Scientist: This site on the ACT domain-containing protein mixes exposed hydrophobic side chains with charged groups and backbone that needs hydrogen-bond partners. How can a nanobody cover the greasy parts while satisfying the polar ones?

The target is MLVKQLSVFMENRPGRLYKLTHALGKEGIDFVTLSIADTKDFGIVRFIARDNERAFEILKNEGFTVGITELIGVEVADKPNALAEVVALMEQENINIEYLYSFVLTNHNTAKILMRVNDTERAVKILEQKGIKLLSEKIL

The starting nanobody is EVQLVESGGGLVQPGRSLTLSCAASGFTFEENVGGWYRQAPGKQRELVAAVAKREIVYADSVKGRFTISRDNAKNSIYLQMNSLRPEDTALYYCAAYDLSLDELYWGQGTQVTVSS

Here is the predicted structure of the unmutated complex.
């Protein structure tokens, strides 16, 4: 099962992130995690909301340029080398990680890793064969 | 398969104008991001302009001289380049970014040469 991420194109200028967070906040939608990939001139805000489909429709109606991207989510023990072991597995299998980001919930001994890879179907099979816990769409 | 077909490059004198065009198939600009990048010899590829649903972005070096536009009916983007300078000489690439597939697609490039 894949995790759905929202991706929003933003001009890199003051107030754009506020407009995004305000548009969702006034409708009662919380962010689970957020990452910004930016350049000098623009950025892509990547995030997961508690209600992705409703968030998508709100942002679309507000005039944002928004898409929904599928990611692999894994849960690992919050210990040294846990992230490195997942990365090494992808490298051993010649799968490119295009980006990743992580988050933890307060008072948990696990970390959640979200990643975009170049061969999603094969990566999922490899992770399952190694007994790595995959996150469901209901992470939200 | 995504295909981006650029046209409109050429050799022009400083101060003149060119219009670049890019038509897409297998991709739709209307709900995504279209853009122009350029690469001069020995330099890194750099953003020139991008257009999304309501956002337009320009590199500082071209603000006021270049205009990007989109025609949804033709599924095309354009770059109007005015007041061309020798430093605008580069291979210009159409770029298309699909936000949902998280994929960046490139055209083959069209050469713009600004020379006396």
């Amino acid at each position: 099962m894949l995790v759905k991420q929202l991706s929003v194109f933003m001009e890199n200028r003051p107030g754009r992130l506020y407009k995004l967070t305000h548009a969702l906040g006034k409708e009662g939608i919380d962010f689970v995690t957020l990452s910004i990939a930016d350049t000098k001139d623009f950025g892509i805000v990547r995030f997961i909301a508690r209600d992705n489909e409703r968030a998508f429709e709100i942002l679309k109606n507000e005039g944002f340029t928004v898409g929904i991207t599928e990611l692999i989510g894994v849960e690992v023990a919050d210990k040294p080398n846990a992230l490195a072991e997942v990365v090494a597995l992808m490298e051993q299998e010649n799968i490119n990680i295009e980006y990743l980001y992580s988050f933890v919930l307060t008072n948990h001994n696990t970390a959640k890793i979200l990643m975009r890879v170049n061969d999603t179907e094969r990566a999922v099979k490899i992770l399952e064969q190694k007994g790595i816990k995959l996150l469901s769409e209901k992470i939200l | 398969e995504v295909q981006l077909v650029e046209s409109g490059g050429g050799l022009v004198q400083p101060g003149r104008s060119l219009t670049l065009s890019c038509a897409a198939s297998g991709f739709t600009f209307e709900e995504n991001v279209g853009g122009w990048y350029r690469q001069a010899p020995g330099k890194q590829r750099e953003l020139v302009a991008a257009v999304a649903k309501r956002e337009i972005v320009y590199a500082d070096s071209v603000k006021g001289r270049f205009t990007i536009s989109r025609d949804n009916a033709k599924n095309s983007i354009y770059l109007q380049m005015n007041s061309l300078r020798p430093e605008d000489t580069a291979l210009y690439y159409c770029a298309a970014y699909d936000l949902s597939l998280d994929e960046l697609y490139w055209g083959q490039g069209t050469q713009v040469t600004v020379s006396s």

Colleague: Every structure and outcome here is computed by a prediction model, with no binding measured. Numbering runs sequentially along each chain, without an antibody scheme.

Scientist: Binder A52 rests on target F9 and T65, V57 on target E11 and D41, and Y97 on target I44. Are A52→Q, V57→L and Y97→W together predicted to make a weaker binder?

Colleague: Yes, a far weaker one is predicted, with no reliable pose. All three side chains grow, so crowding is plausible, but none can be singled out.

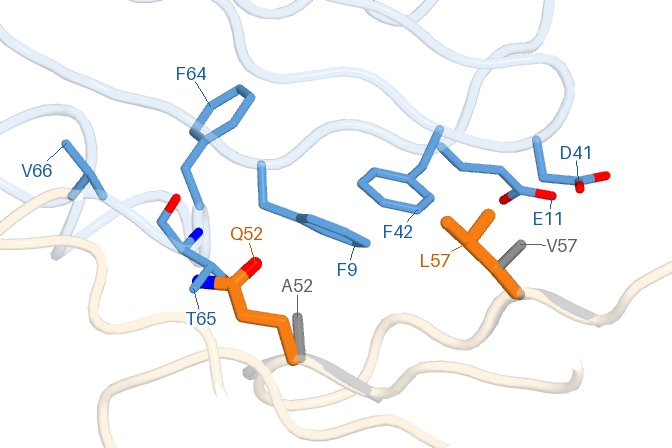
V57→L and A52→Q overlaid on the earlier pose near target F9, E11, D41 and T65, with old side chains gray, new ones orange and target residues blue. Throughout, dashed lines are the polar contacts of just the one model drawn; the text follows the consensus of the predictions, so the two can differ.

Scientist: In CDR1, V33 touches target F9. Does V33→Y tend to improve or spoil modelled binding?

Colleague: It spoils predicted binding badly, and the placement becomes uncertain. A tyrosine ring probably needs more room than valine occupies.

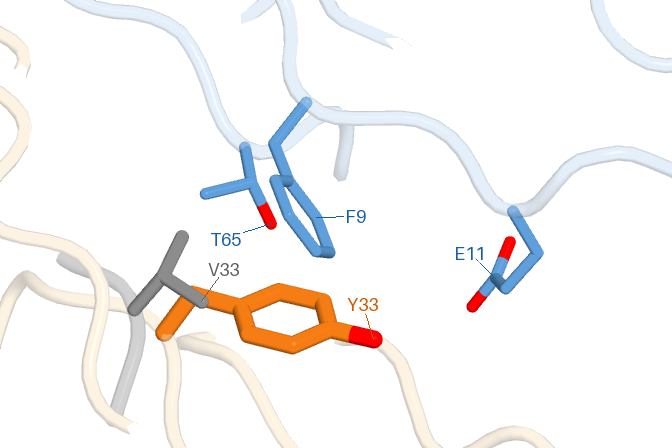
V33→Y beside target F9, E11 and T65.

Scientist: In CDR3, L101 hydrogen-bonds through its backbone to target R116. Is the L101→G variant expected to bind less well?

Colleague: No, comparable binding is expected. Glycine makes the same backbone bond, suggesting that the leucine side chain adds little. The starting design remains the current lead.

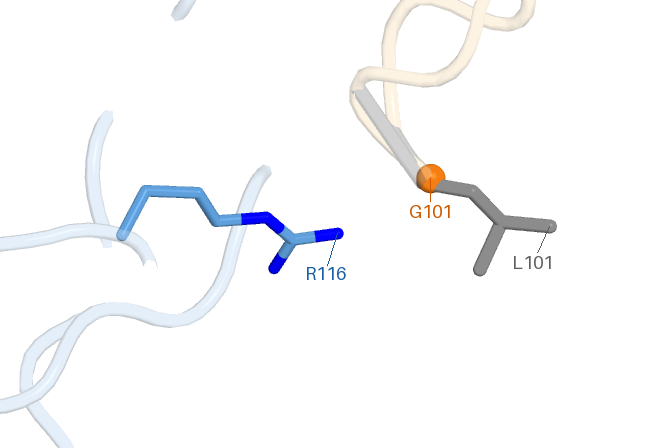
L101→G beside target R116.

Scientist: Binder E55 contacts target F9 and T65 and pairs with target R16. Binder Y97 touches target I44, while D102 pairs with target R46 and contacts target T69 and Y99. Do E55→R, Y97→R and D102→A hurt?

Colleague: Yes, modelled binding suffers greatly, and no dependable pose emerges. Removing two salt bridges and adding positive charge near target arginines may explain it, though the effects cannot be separated.

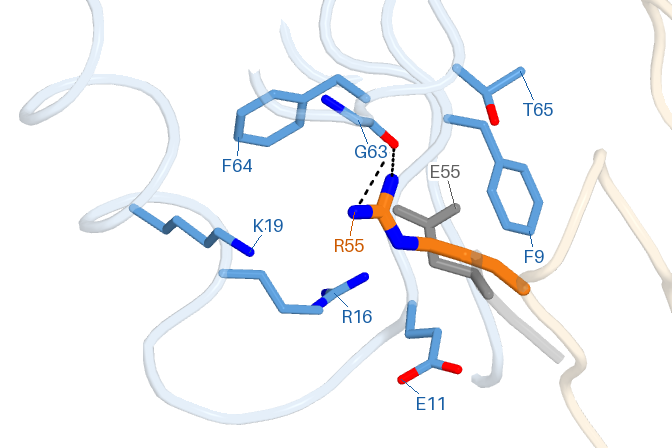
E55→R near target F9, E11, R16 and T65.

Scientist: Binder N32 grazes target T65, and A59 grazes target D41. Binder L99 lies against target I44, T65 and V66, with a backbone bond to target T69. Is the N32→Y, A59→H, L99→N variant modelled as stronger?

Colleague: No, it is predicted to be much weaker and cannot be placed confidently. Losing leucine's hydrophobic packing could matter, as could the two added rings.

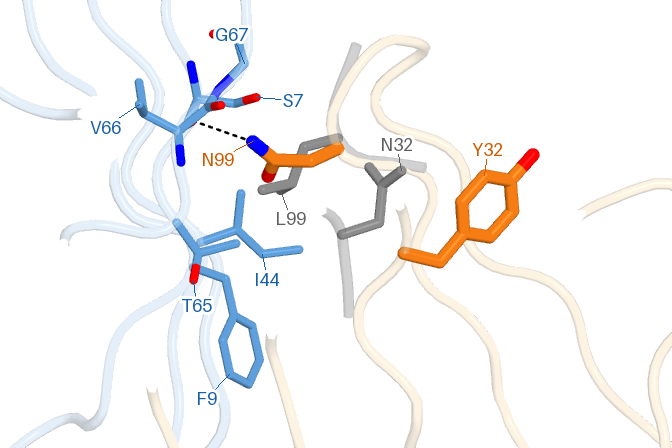
L99→N and N32→Y near target F9, I44, T65 and V66.

Scientist: Does A52→W alone, where CDR2 meets target F9 and T65, weaken computed binding?

Colleague: Yes, severely in the prediction, leaving no trustworthy pose. The space that holds a methyl group probably cannot take an indole.

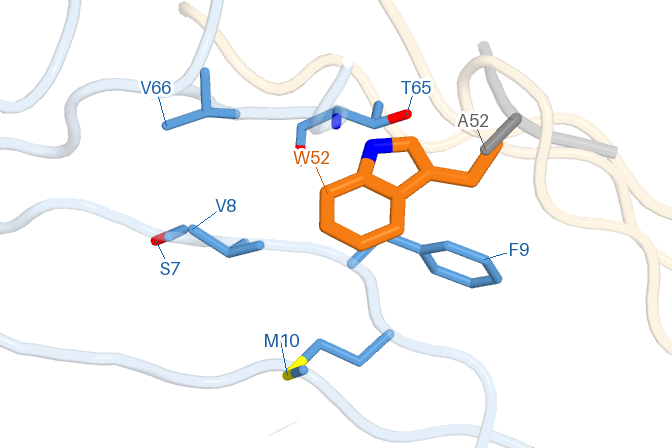
A52→W overlaid on the earlier pose near target V8, F9, T65 and V66.

Scientist: Binder R54 leans on target G63. Does R54→Y improve or spoil things?

Colleague: It tends to spoil computed binding, and the pose is uncertain. A flexible, charged chain may suit this target loop better than a rigid ring, but that contact hardly explains the loss.

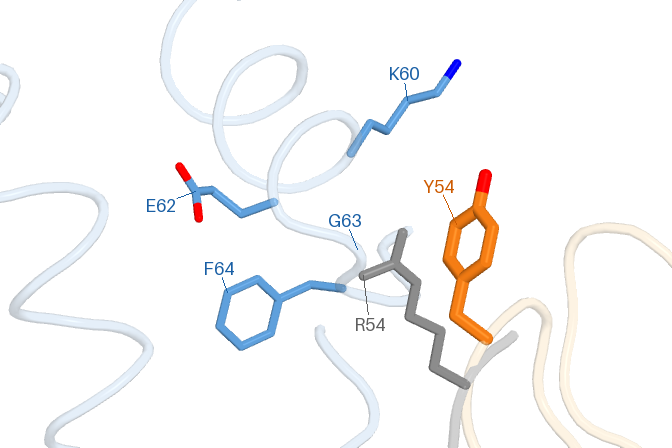
R54→Y near target K60, E62, G63 and F64.

Scientist: Binder L99 sits against target I44, T65 and V66. Would one expect L99→I to bind less well than the current lead?

Colleague: No, better binding is expected, and this becomes the current lead. Isoleucine contacts target S7, V8, F9 and T65. Its earlier branch may fit these strands better, outweighing the loss of its backbone bond to target T69 and of hydrogen bonds from binder E55 and D102.

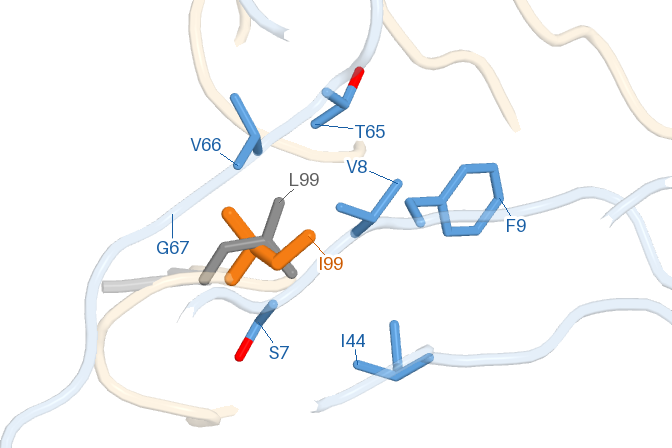
L99→I among target S7, V8, F9, I44 and T65.

Scientist: Binder A52 touches target F9. Binder S100 touches target G67 and bonds to target I68 and T69, and L101 bonds to target R116. Do A52→V, S100→T and L101→M hurt?

Colleague: Yes, predicted binding falls sharply, without a credible pose. Branching at 52 or 100 might crowd the interface, although methionine cannot be excluded as a cause.

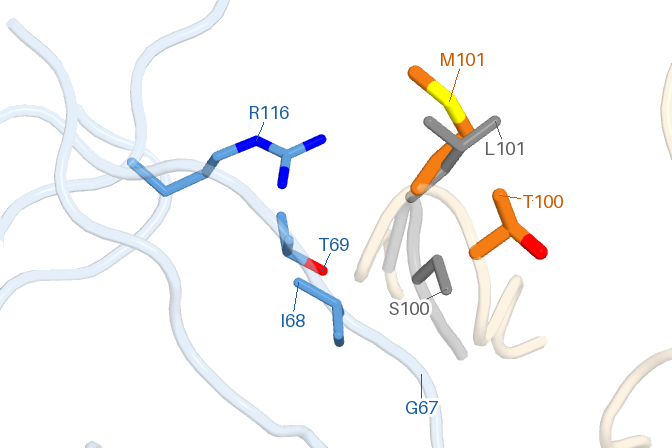
S100→T and L101→M near target G67, I68, T69 and R116.

Scientist: A52→G removes the methyl group touching target F9. Is that variant predicted to be stronger than the current lead?

Colleague: Yes, it is modelled as stronger, and G52 is carried forward with I99. Glycine only brushes target F9 and T65, but binder E55 gains hydrogen bonds to target T65, and framework Y37 reaches target D41. Less bulk may let the neighbours settle, consistent with the losses in every variant enlarging position 52.

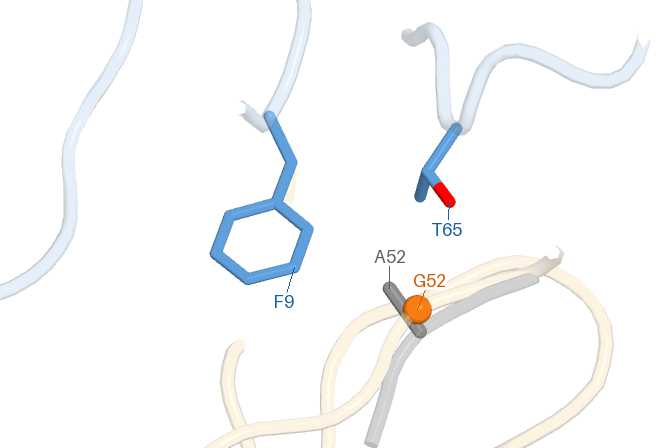
A52→G beside target F9 and T65.

Scientist: Binder V33 touches target F9, K53 contacts target K60, G63 and T65, and I99 covers target S7 through F9, T65 and V66. Are V33→W, K53→E and I99→N expected to make a weaker binder?

Colleague: Yes, far weaker by prediction, and the pose shifts. Binder W33 contacts target F9 and T65, E53 forms a salt bridge with target K60, and N99 meets target V66 and G67. Binder Y37 and E55 lose earlier packing. The new contacts apparently cannot replace the old fit, but no single substitution can be blamed.

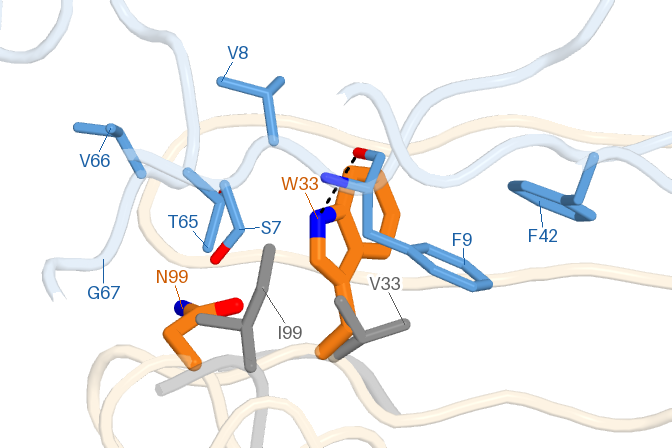
I99→N and V33→W near target F9, T65, V66 and G67.

Scientist: Binder A50 scarcely reaches target F9. Does A50→I improve or spoil predicted binding?

Colleague: It seems to do neither in the model, so the current lead stands. Isoleucine meets target F9 and F42, but binder Y37, V57 and Y97 lose contacts, perhaps cancelling the gain.

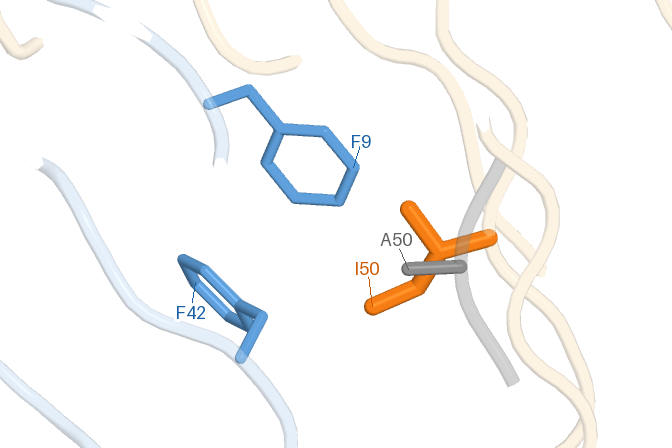
A50→I beside target F9 and F42.

Scientist: Binder K53 bonds to target K60's backbone, touches target G63, and bonds through its own backbone to target T65. Is the K53→R variant predicted to bind less well than the current lead?

Colleague: No, similar binding is predicted, and lysine stays. Arginine loses the bond to target K60 but lies along target G63, F64 and T65 with its backbone bond intact, apparently an even trade.

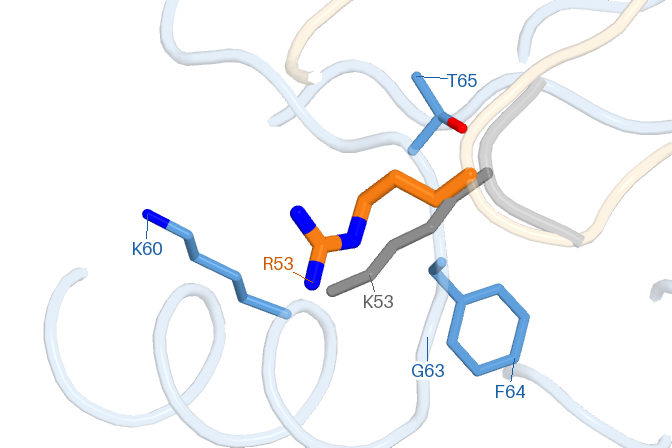
K53→R near target K60, G63, F64 and T65.

Scientist: In CDR3, L104 has no consistent contact with the target. Does L104→W hurt?

Colleague: No, predicted binding is essentially unchanged, and leucine stays. Tryptophan reaches target F42, but binder Y97 loses that contact and Y37 leaves target D41, which may offset it.

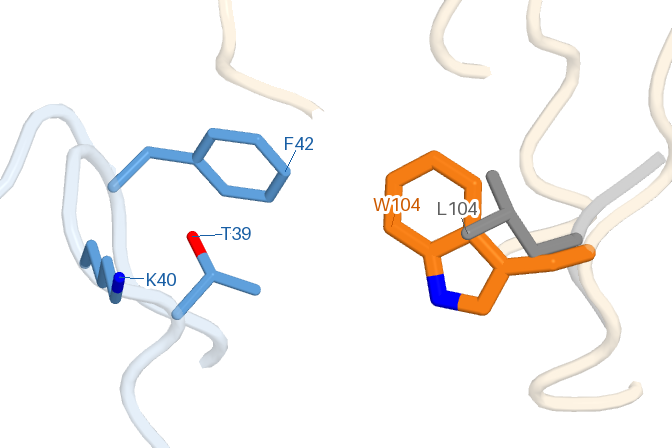
L104→W near target T39, K40 and F42.

Scientist: Binder A50 grazes target F9, V57 rests on target F9 and E11, and D102 pairs with target R46. Is the A50→I, V57→N, D102→E variant modelled as stronger?

Colleague: Yes, it is predicted to be stronger and becomes the current lead. Binder I50 covers target F9 and F42, and N57 bonds to target D41's backbone. Binder E102 forms salt bridges with target R46 and R116 and hydrogen bonds to target S7 and Y99, plausibly through its longer reach. A50→I alone is neutral, so the gain likely involves the other substitutions or the combination.

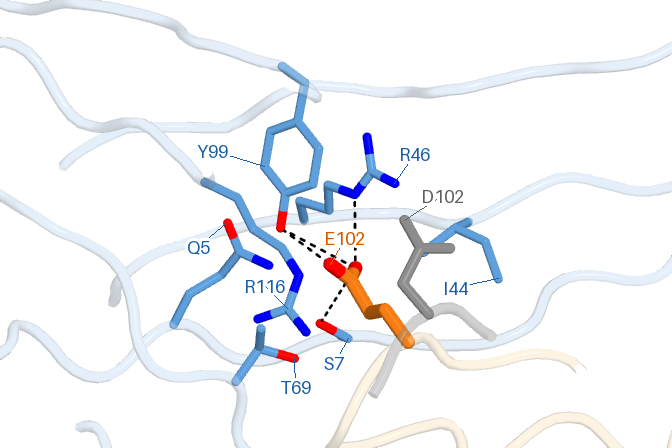
D102→E among target S7, R46, T69, Y99 and R116.

Scientist: Binder R54 touches target G63, I99 spans target S7, F9 and T65 through G67, and S100 contacts target G67 through T69. Do R54→K, I99→L and S100→N weaken predicted binding?

Colleague: Yes, computed binding is weaker. Binder K54 keeps its contact, and N100 keeps the hydrogen bonds. Binder L99 regains its backbone bond to target T69, but packing against target S7 and G67 disappears, as does binder E102's bond to target S7. This fits the earlier preference for isoleucine without isolating it.

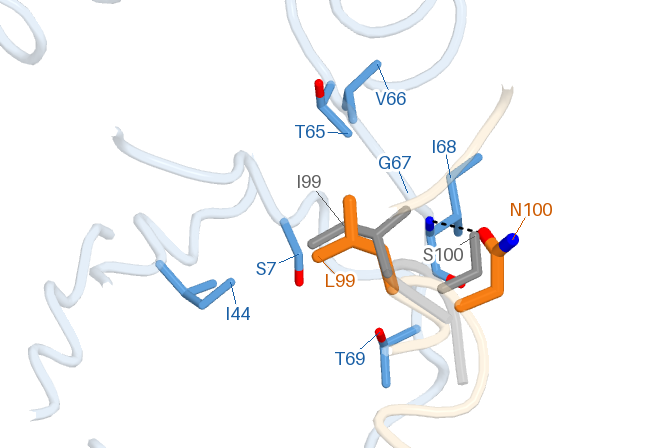
I99→L and S100→N near target S7, G67, I68 and T69.

Scientist: Binder I50 covers target F9 and F42. Binder E55 touches target F9 and E11 and bonds to target T65, while S100 bonds to target I68 and T69. Do I50→D, E55→F and S100→T improve or spoil modelled binding?

Colleague: They tend to spoil it in the prediction. Binder D50 hardly reaches target F9, F55 loses the bonds to target T65, and T100 loses the one to target I68. A charge beside aromatic rings and the missing hydrogen bonds could each contribute.

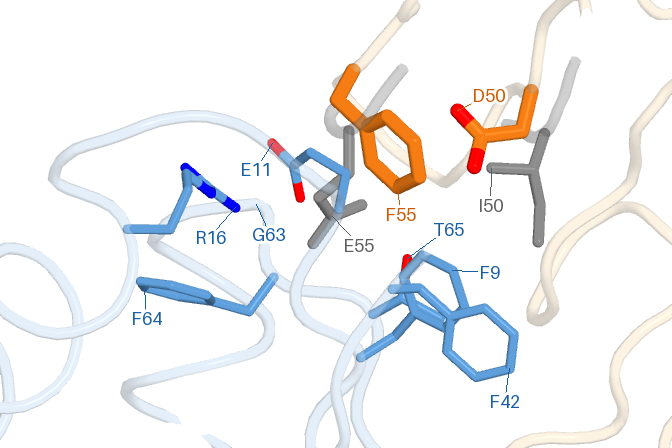
E55→F and I50→D near target F9, E11, F42 and T65.

Scientist: Binder K53 now lies along target G63, F64 and T65, still bonding to target K60's backbone. Would one expect K53→M to bind less well?

Colleague: No, comparable binding is expected, so lysine stays. Methionine loses that bond but keeps the packing and the backbone bond to target T65, suggesting that the positive charge is dispensable.

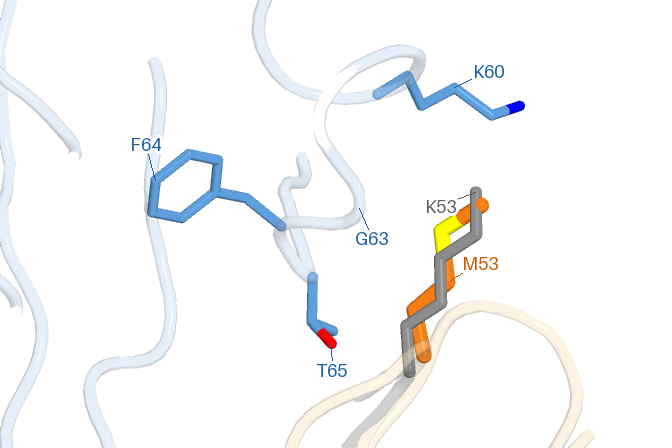
K53→M near target K60, G63, F64 and T65.

Scientist: Which design is best overall?

Colleague: The one carrying A50→I, A52→G, V57→N, L99→I and D102→E. It has a confidently modelled interface and is predicted to bind far better than the start.

Its sequence is EVQLVESGGGLVQPGRSLTLSCAASGFTFEENVGGWYRQAPGKQRELVAIVGKREINYADSVKGRFTISRDNAKNSIYLQMNSLRPEDTALYYCAAYDISLEELYWGQGTQVTVSS

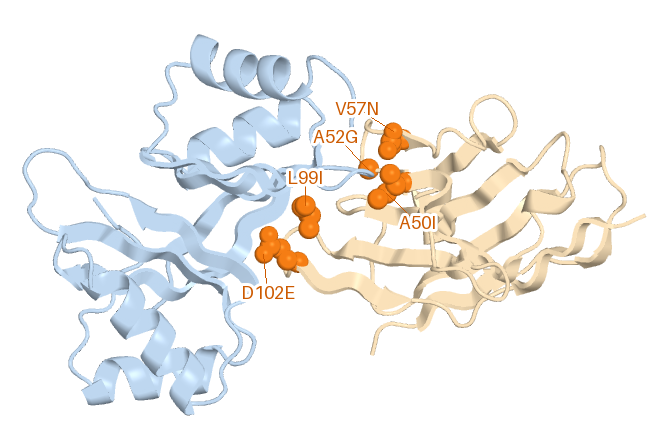
The final complex, with the target pale blue, the binder pale orange and side chains that differ from the start as orange spheres.

Scientist: So what does this target want from a binder?

Colleague: The predictions favor compact hydrophobic side chains around target F9, with valine at binder 33 and isoleucine at 99, plus glycine at 52 to leave room. Position 50 accepts alanine or isoleucine.

Around that patch, they favor polar partners: binder E55 for target T65, N57 for target D41's backbone, S100 for target I68 and T69, and E102 for target R46 and R116. The evidence for those comes from contacts and combined substitutions. Binder 53 and 101 bond through their backbones and tolerate the single substitutions tried, while 54 prefers arginine to tyrosine.

The predictions argue most clearly against large rings at binder 33 and 52. Less certainly, they disfavor a polar residue at 99, a charge at 50, and removal of the acids at 55 and 102.